# Mutating a minibinder against an N-acetyltransferase domain-containing protein

The target is an N-acetyltransferase domain-containing protein.

Target sequence: MKLVAIPIEELDKVWSLIEKDIKNALAYSGQLTDSDFVYETAKQGKFQVWVIWDKDEKITANKYYGVVVTEIIQRKYGKVCHVYIVTGRQMSKWQHLISEVEKFAKEEGCKMMELIARPGWQKVYNNHGYKRTHVVLEKQIKQEDKDVK

Starting binder: QVADREILRVFELSGGRRIYAYRDADGRYRIAIVTDDDRVVEEVSFSNARRPTYEEAEDMAEILAVALNQ

This is the structural model for those sequences.
Amino acid sequence: MKLVAIPIEELDKVWSLIEKDIKNALAYSGQLTDSDFVYETAKQGKFQVWVIWDKDEKITANKYYGVVVTEIIQRKYGKVCHVYIVTGRQMSKWQHLISEVEKFAKEEGCKMMELIARPGWQKVYNNHGYKRTHVVLEKQIKQEDKDVK
Amino acid sequence: QVADREILRVFELSGGRRIYAYRDADGRYRIAIVTDDDRVVEEVSFSNARRPTYEEAEDMAEILAVALNQ
């Protein structure tokens, strides 16, 4: 099981493989973004796209396990590797690959890992040395739509 | 020694195209998408500054084959 980085130039070819998992991940947290935003932001070089791959899996259709999307964010006192999306199937089999994302972050000069995870994943990341410091709370603000056309 | 293009892996695509993972004359691992008569349609990019390992090229070629055969 391994992380495979997808070059920007090849993202188009891979998109059909990963798009459903990306859509599923984005549906959890709200409606202010979509898979097209992830695609365009990755094409701009702002996101890194990683495929979870098991070449040793005997059934070819089962070799793809999921997708990770990261962003290197420059803050005032250092870089942060923000894990924007972690999604797929049988994630307990590849959760340990967060250490490979951490290695990438270190090579990029990041001082911190940051992620926003569904509540069910807190214990998994605690086992990898992550601390919950904040929670994200959401409330939709109703707006009157006056300029539809 | 390595020839100018040493074909290391071949993945079949629907429609008769193929993906080659190969070693070029400089010893770099590369990926090409070819027609059924071996004309190169595209050289696959790897990221930026680092030369890919064989395993990285093989894995990428297979991922592309799976994605393109959907």

All structures and outcomes here are computed, so "tighter" and "looser" describe predictions rather than measured affinities.

## I31->V

What I31->V does to predicted binding is strengthen it. Binder position 31, in the third strand, has no steady contact with the target as either isoleucine or valine. Elsewhere, binder S45 picks up target P7, while binder D59 loses its salt bridge to target K55. Removing one methyl group may adjust the binder's internal packing, but the contacts don't settle the cause. This variant becomes the baseline.

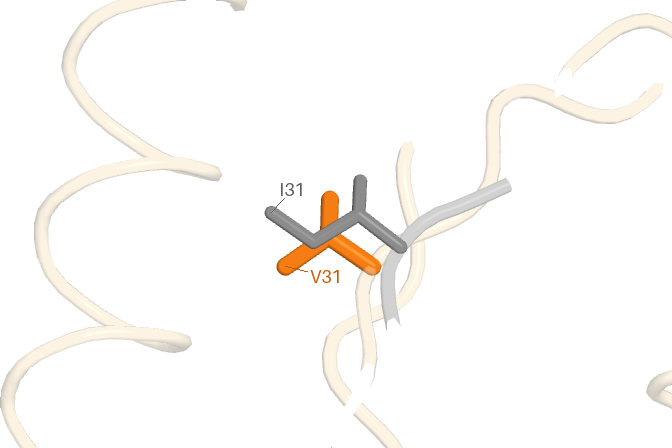
I31->V, with no target residue close enough to draw; close-ups show the old side chain in gray, the new in orange and target residues in blue. Here and below, any dashes link polar atoms that lie close in one sampled model; some don't hold up in repeat predictions, and the text doesn't count them.

## Y54->R + L64->F

After Y54->R + L64->F, the binder is predicted to bind more loosely. Both positions are in the binder's helix, and 54 makes no steady target contact either way. L64 rests against target K13, whereas phenylalanine also reaches target E10 and V14. Binder A67 gains target V14, and binder S45 loses target P7.

Touching more residues doesn't guarantee a better fit. The rigid ring may crowd the site, or losing Y54 may unsettle the binder itself. The baseline stays.

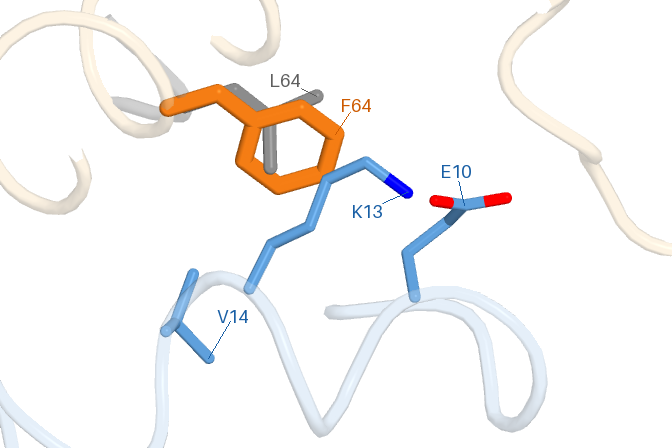
L64->F with target E10, K13 and V14.

## Q1->S

With Q1->S, the predicted interaction is essentially undisturbed. This is the binder's N-terminal residue, and neither polar side chain holds on to the target. The mutation isn't kept.

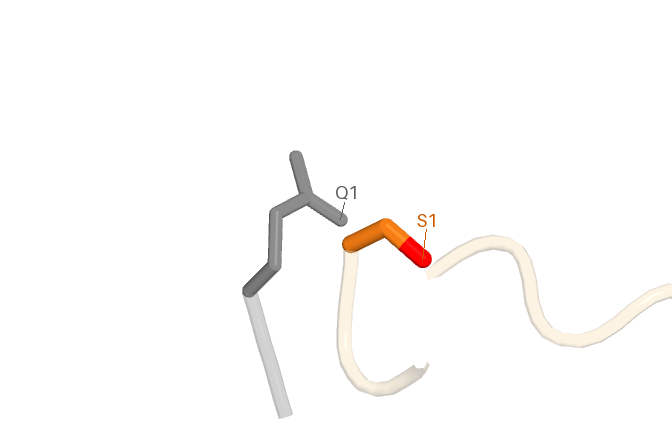
Q1->S, with no target residue near enough to show.

## E42->K + E62->A

The predicted effect of E42->K + E62->A is to weaken binding. E42, in the binder's fourth strand, forms a salt bridge with target K13 while sitting near the like-charged target E10. Lysine reverses that arrangement, pairing with E10 but lying against the positive K13.

On the binder's helix, E62 touches target W53 and forms a salt bridge with target K63. Alanine keeps only W53, though binder I63 gains target V14. Either the charge reversal or the lost K63 pairing could be responsible, and both mutations are dropped.

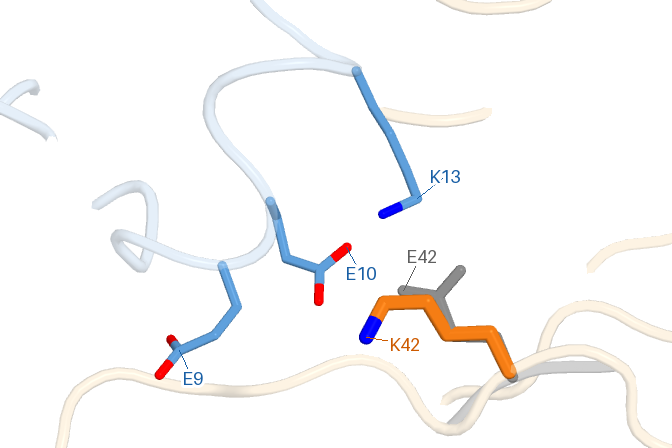
E42->K with target E9, E10 and K13.

## D36->S

After D36->S, the binder is expected to bind as before. This binder loop position has no steady target contact with or without its charge. Binder S45 slips off target P7, apparently at little cost. The baseline is unchanged.

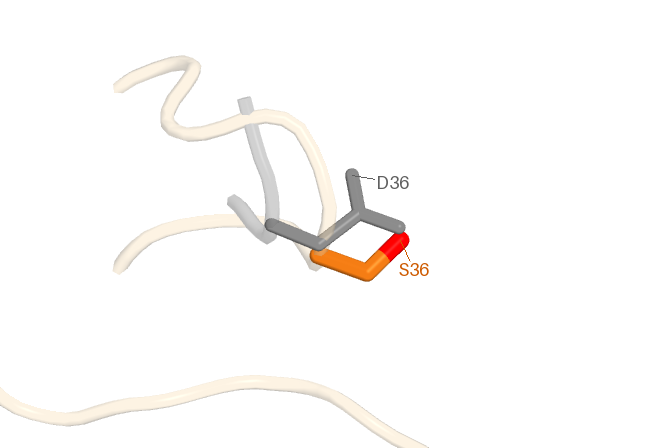
D36->S, with no target residue within drawing range.

## S45->H + E55->V

With S45->H + E55->V, the modelled interaction holds about steady. S45, in a binder loop, lies against target P7, E9 and E10 and makes a backbone hydrogen bond to E10. Histidine keeps E9 and the backbone bond, trading the packing on P7 and E10 for another hydrogen bond to E10, which may roughly compensate.

Position 55 on the binder's helix only grazes target K2 and K55, whether glutamate or valine. Neither mutation is carried forward.

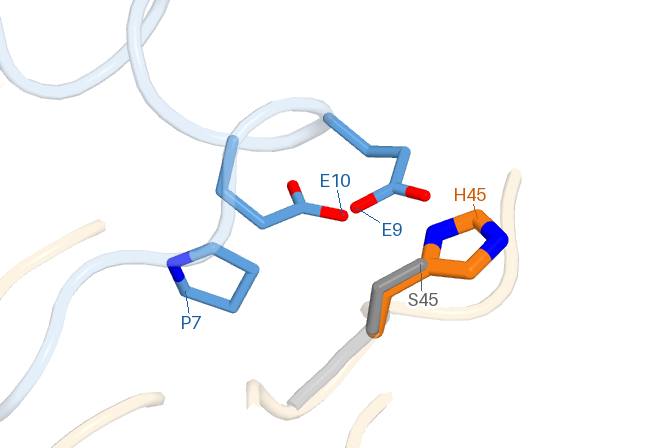
S45->H with target P7, E9 and E10.

## S45->L + L68->H

What S45->L + L68->H does to computed binding is weaken it. Like histidine, leucine at binder position 45 keeps target E9 and the backbone bond to E10, but its nonpolar side chain offers these acidic residues no hydrogen bond.

Late in the binder's helix, L68 leans on target K13, and histidine loses that contact. Leucine plausibly suits the hydrocarbon stem of a lysine better than a polar ring does. Either mutation could carry the cost, and the baseline stands.

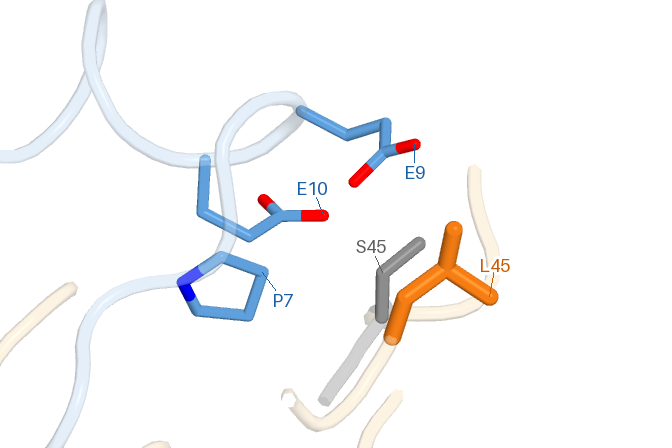
S45->L with target P7, E9 and E10.

## S47->Q + M60->L

After S47->Q + M60->L, the binder is predicted to bind about as well. Binder loop position 47 touches target P7 as serine or glutamine. On the binder's helix, M60 covers target I6 and P7, while the shorter leucine reaches only P7.

Binder E62 gains a hydrogen bond to target W53, and binder S45 loses P7, E9 and its backbone bond to E10 on the target. Those losses seem to be tolerated or offset. The pair isn't kept.

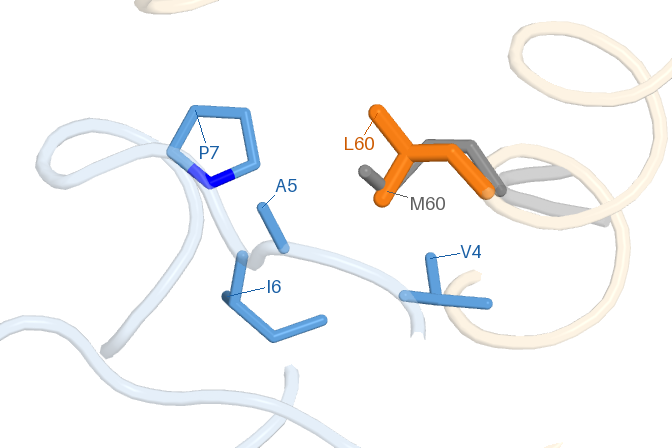
M60->L with target V4, A5, I6 and P7.

## E42->M + M60->L

Due to E42->M + M60->L, the predicted interaction is severely undermined. Methionine at binder position 42 still touches target K13 but cannot form the salt bridge. Binder L60 again reaches only target P7, and binder S45 loses P7.

Since M60->L is tolerated alongside S47->Q, suspicion falls on E42->M, although it isn't tested alone. Both replacements of E42 give up the pairing with K13, which suggests that it is worth the nearby repulsion from target E10. The baseline stays.

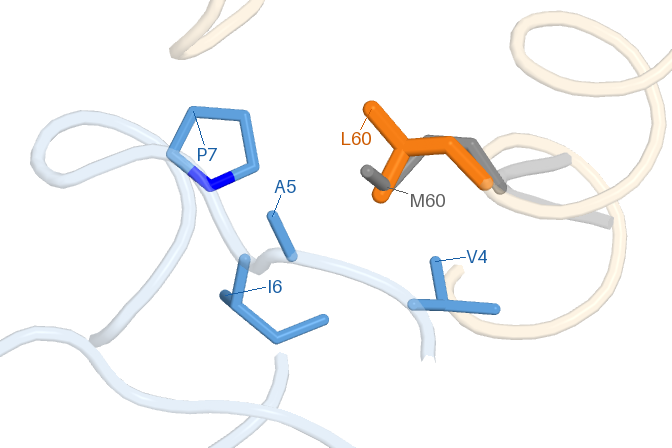
M60->L with target V4, A5, I6 and P7.

## I63->N

The predicted effect of I63->N is to weaken binding sharply. I63 projects from the binder's helix onto target V4, V51 and W53, a hydrophobic patch on the target's strands. With asparagine, no reliable bound arrangement emerges, so there are no new contacts to compare.

The likely problem is that an amide gives up nonpolar packing and is costly to bury without hydrogen-bond partners. I63 is retained.

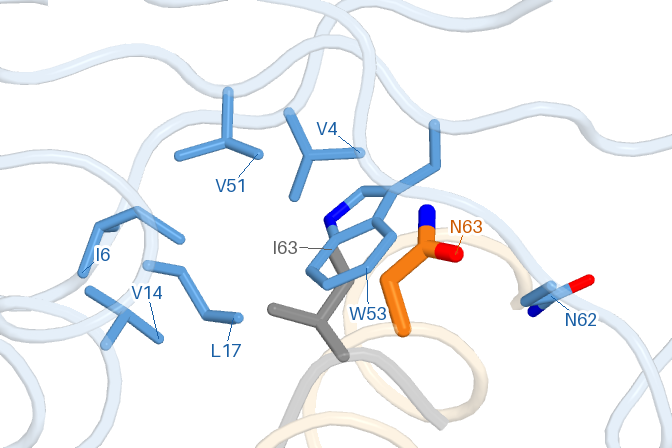
I63->N with target V4, I6, V14, L17, V51, W53 and N62.

## V44->Y + E55->D

After V44->Y + E55->D, the binder is expected to bind much more loosely. V44, in a binder loop, sits against target E10, and tyrosine extends to target K13 too. Binder position 55 still only brushes target K2 and K55.

The surroundings shift as well. Binder S45 loses target P7 and E9, and binder M60 loses target P7, while binder D59 regains its salt bridge to target K55 and binder I63 gains target V14. A bulky ring pushing the partners out of register would fit, though two mutations are in play. Both are discarded.

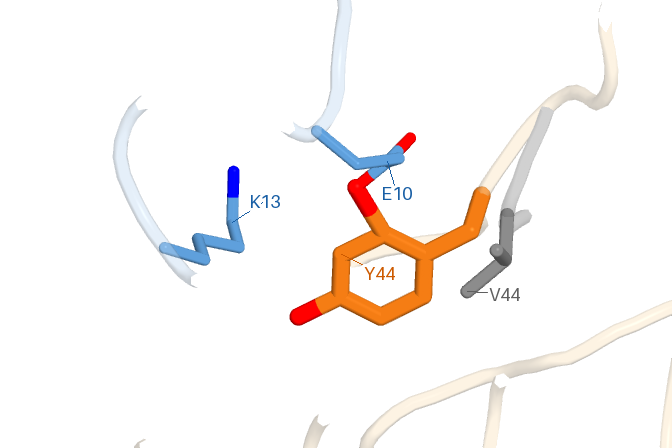
V44->Y with target E10 and K13.

## R5->G + S47->Y

Due to R5->G + S47->Y, the predicted interaction is reinforced. Binder loop position 5 has no steady target contact before or after. At binder position 47, serine touches target P7, whereas tyrosine reaches target A5 and F104.

An aromatic ring suits those nonpolar side chains, which glutamine at 47 doesn't reach. That makes Y47 the more plausible contributor, but an indirect effect of G5 can't be excluded. Both mutations join I31->V in the new baseline.

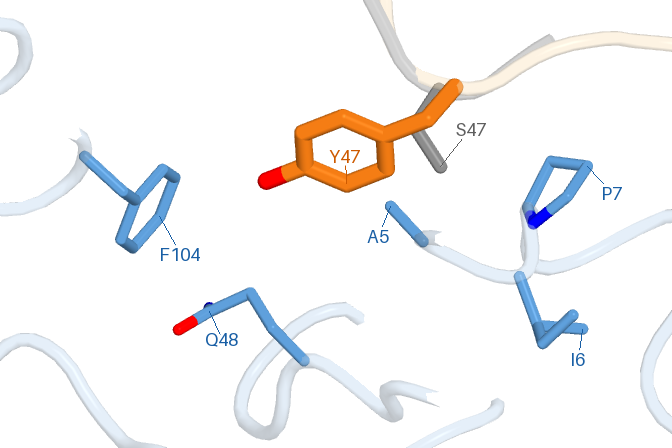
S47->Y with target A5, I6, P7, Q48 and F104.

## D26->R

What D26->R does to predicted binding is leave it about as is. The charge flips, but this binder loop residue has no steady target partner in either form. The baseline keeps D26.

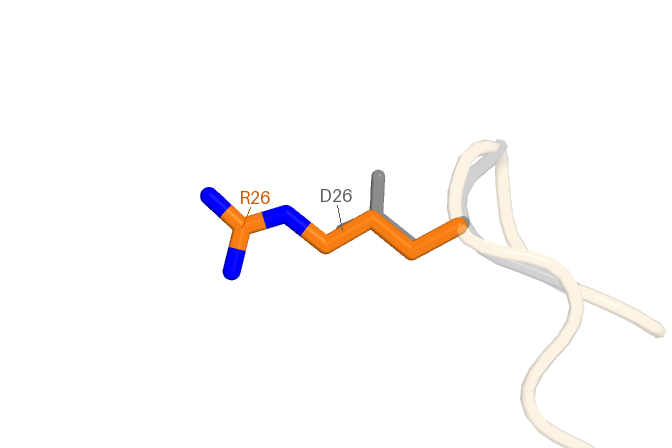
D26->R, with no target residue close enough to appear.

## E6->D + N48->K

After E6->D + N48->K, the binder is expected to bind as before. Position 6, in the binder's first strand, stays out of steady contact. Binder loop residue N48 also lacks a partner, but lysine there forms a salt bridge with target E108. Such a pair may barely repay the cost of shedding water and fixing a flexible side chain. Neither mutation is kept.

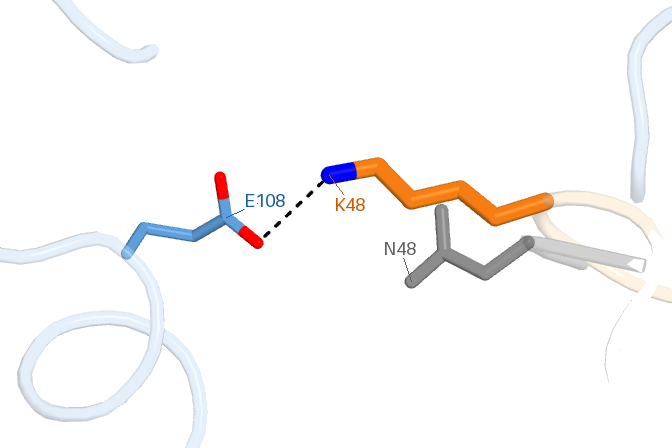
N48->K with target E108.

## G15->D

With G15->D, the computed interaction is largely undisturbed. This binder loop accepts an added charged side chain, and neither residue engages the target steadily. The baseline keeps glycine.

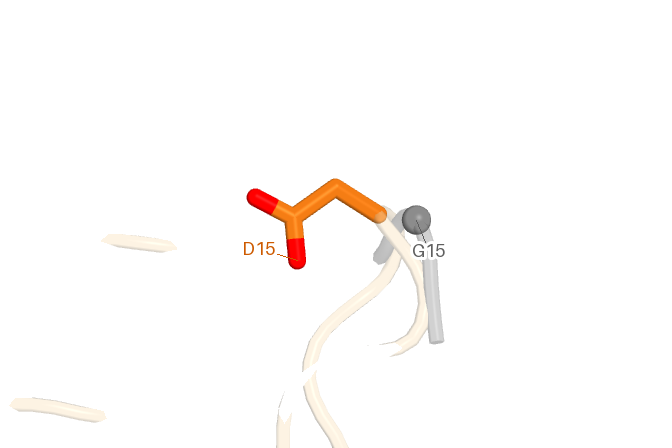
G15->D, with no target residue near enough to draw.

## E55->D

The predicted effect of E55->D is to leave binding much as it is. In the current baseline, binder E55 forms a salt bridge with target K55. The shorter aspartate keeps that bridge and also nestles against the lysine.

This points to V44->Y as the problem in the earlier pair, with the caveat that the baseline has since changed. E55 stays.

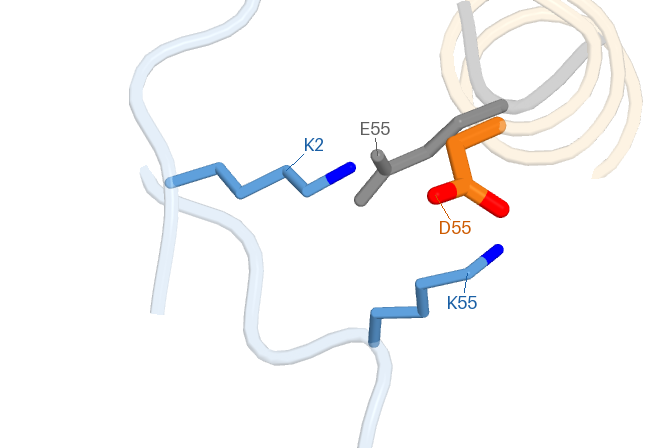
E55->D with target K2 and K55.

## F46->W

After F46->W, the binder is predicted to bind more loosely. Either ring at this binder loop position only skims target P7. Its neighbor S45, however, loses target P7, E9 and the backbone bond to E10.

The larger ring may distort the loop. The same contacts vanish without a net penalty in S47->Q + M60->L, though, so they aren't a full explanation. F46 is retained.

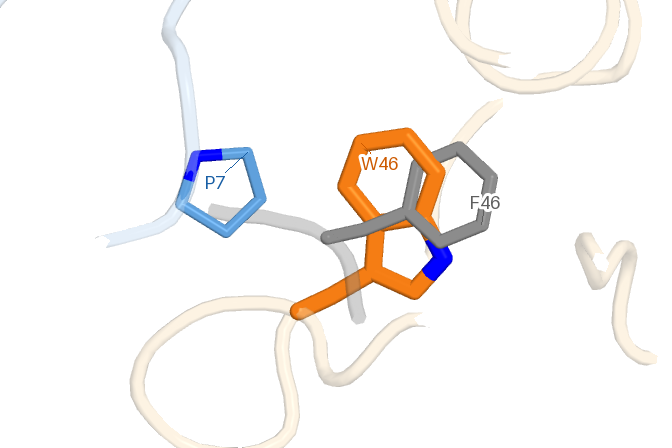
F46->W with target P7.

## The resulting design

The best design carries R5->G + I31->V + S47->Y. It is predicted to bind better than the start, and its interface is modelled with confidence.

Final binder: QVADGEILRVFELSGGRRIYAYRDADGRYRVAIVTDDDRVVEEVSFYNARRPTYEEAEDMAEILAVALNQ

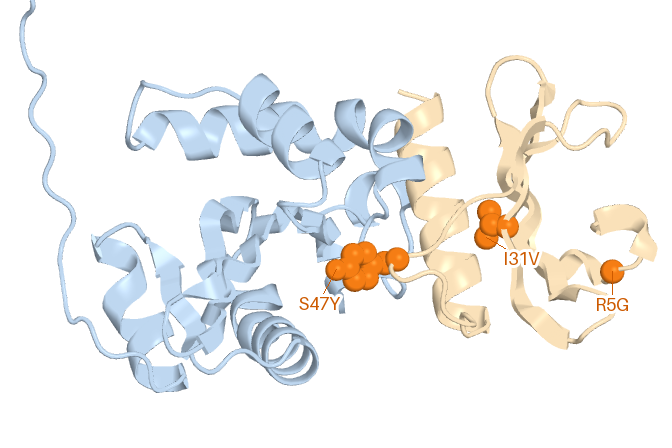
The final complex, with the target in pale blue, the binder in pale orange and side chains that differ from the start as orange spheres.

## What this target wants from a binder

The predictions favor a hydrophobic side chain at binder position 63, against target V4, V51 and W53. This is the clearest single-position result. Binder M60 on target I6, V66 on target W53 and A67 on target L17 extend that nonpolar face.

Around target K13, they favor an acidic binder residue at 42 and leucines at 64 and 68, although that evidence comes from paired mutations. Binder D59 and E62 pair with target K2 and K63, and binder E55 and E58 with target K55. Either acid serves at 55.

In the binder's loop, the favored combination is a compact V44, a polar residue at 45 beside target E9 and E10, F46, and an aromatic Y47 reaching target A5 and F104. Y47 arrives together with G5, and V31 helps without a steady target contact.

The predictions argue against asparagine at 63 and tryptophan at 46 and, less directly, against large rings at 44 or 64 and removing the acid at 42. Extra contacts alone, even a new salt bridge, don't ensure tighter predicted binding.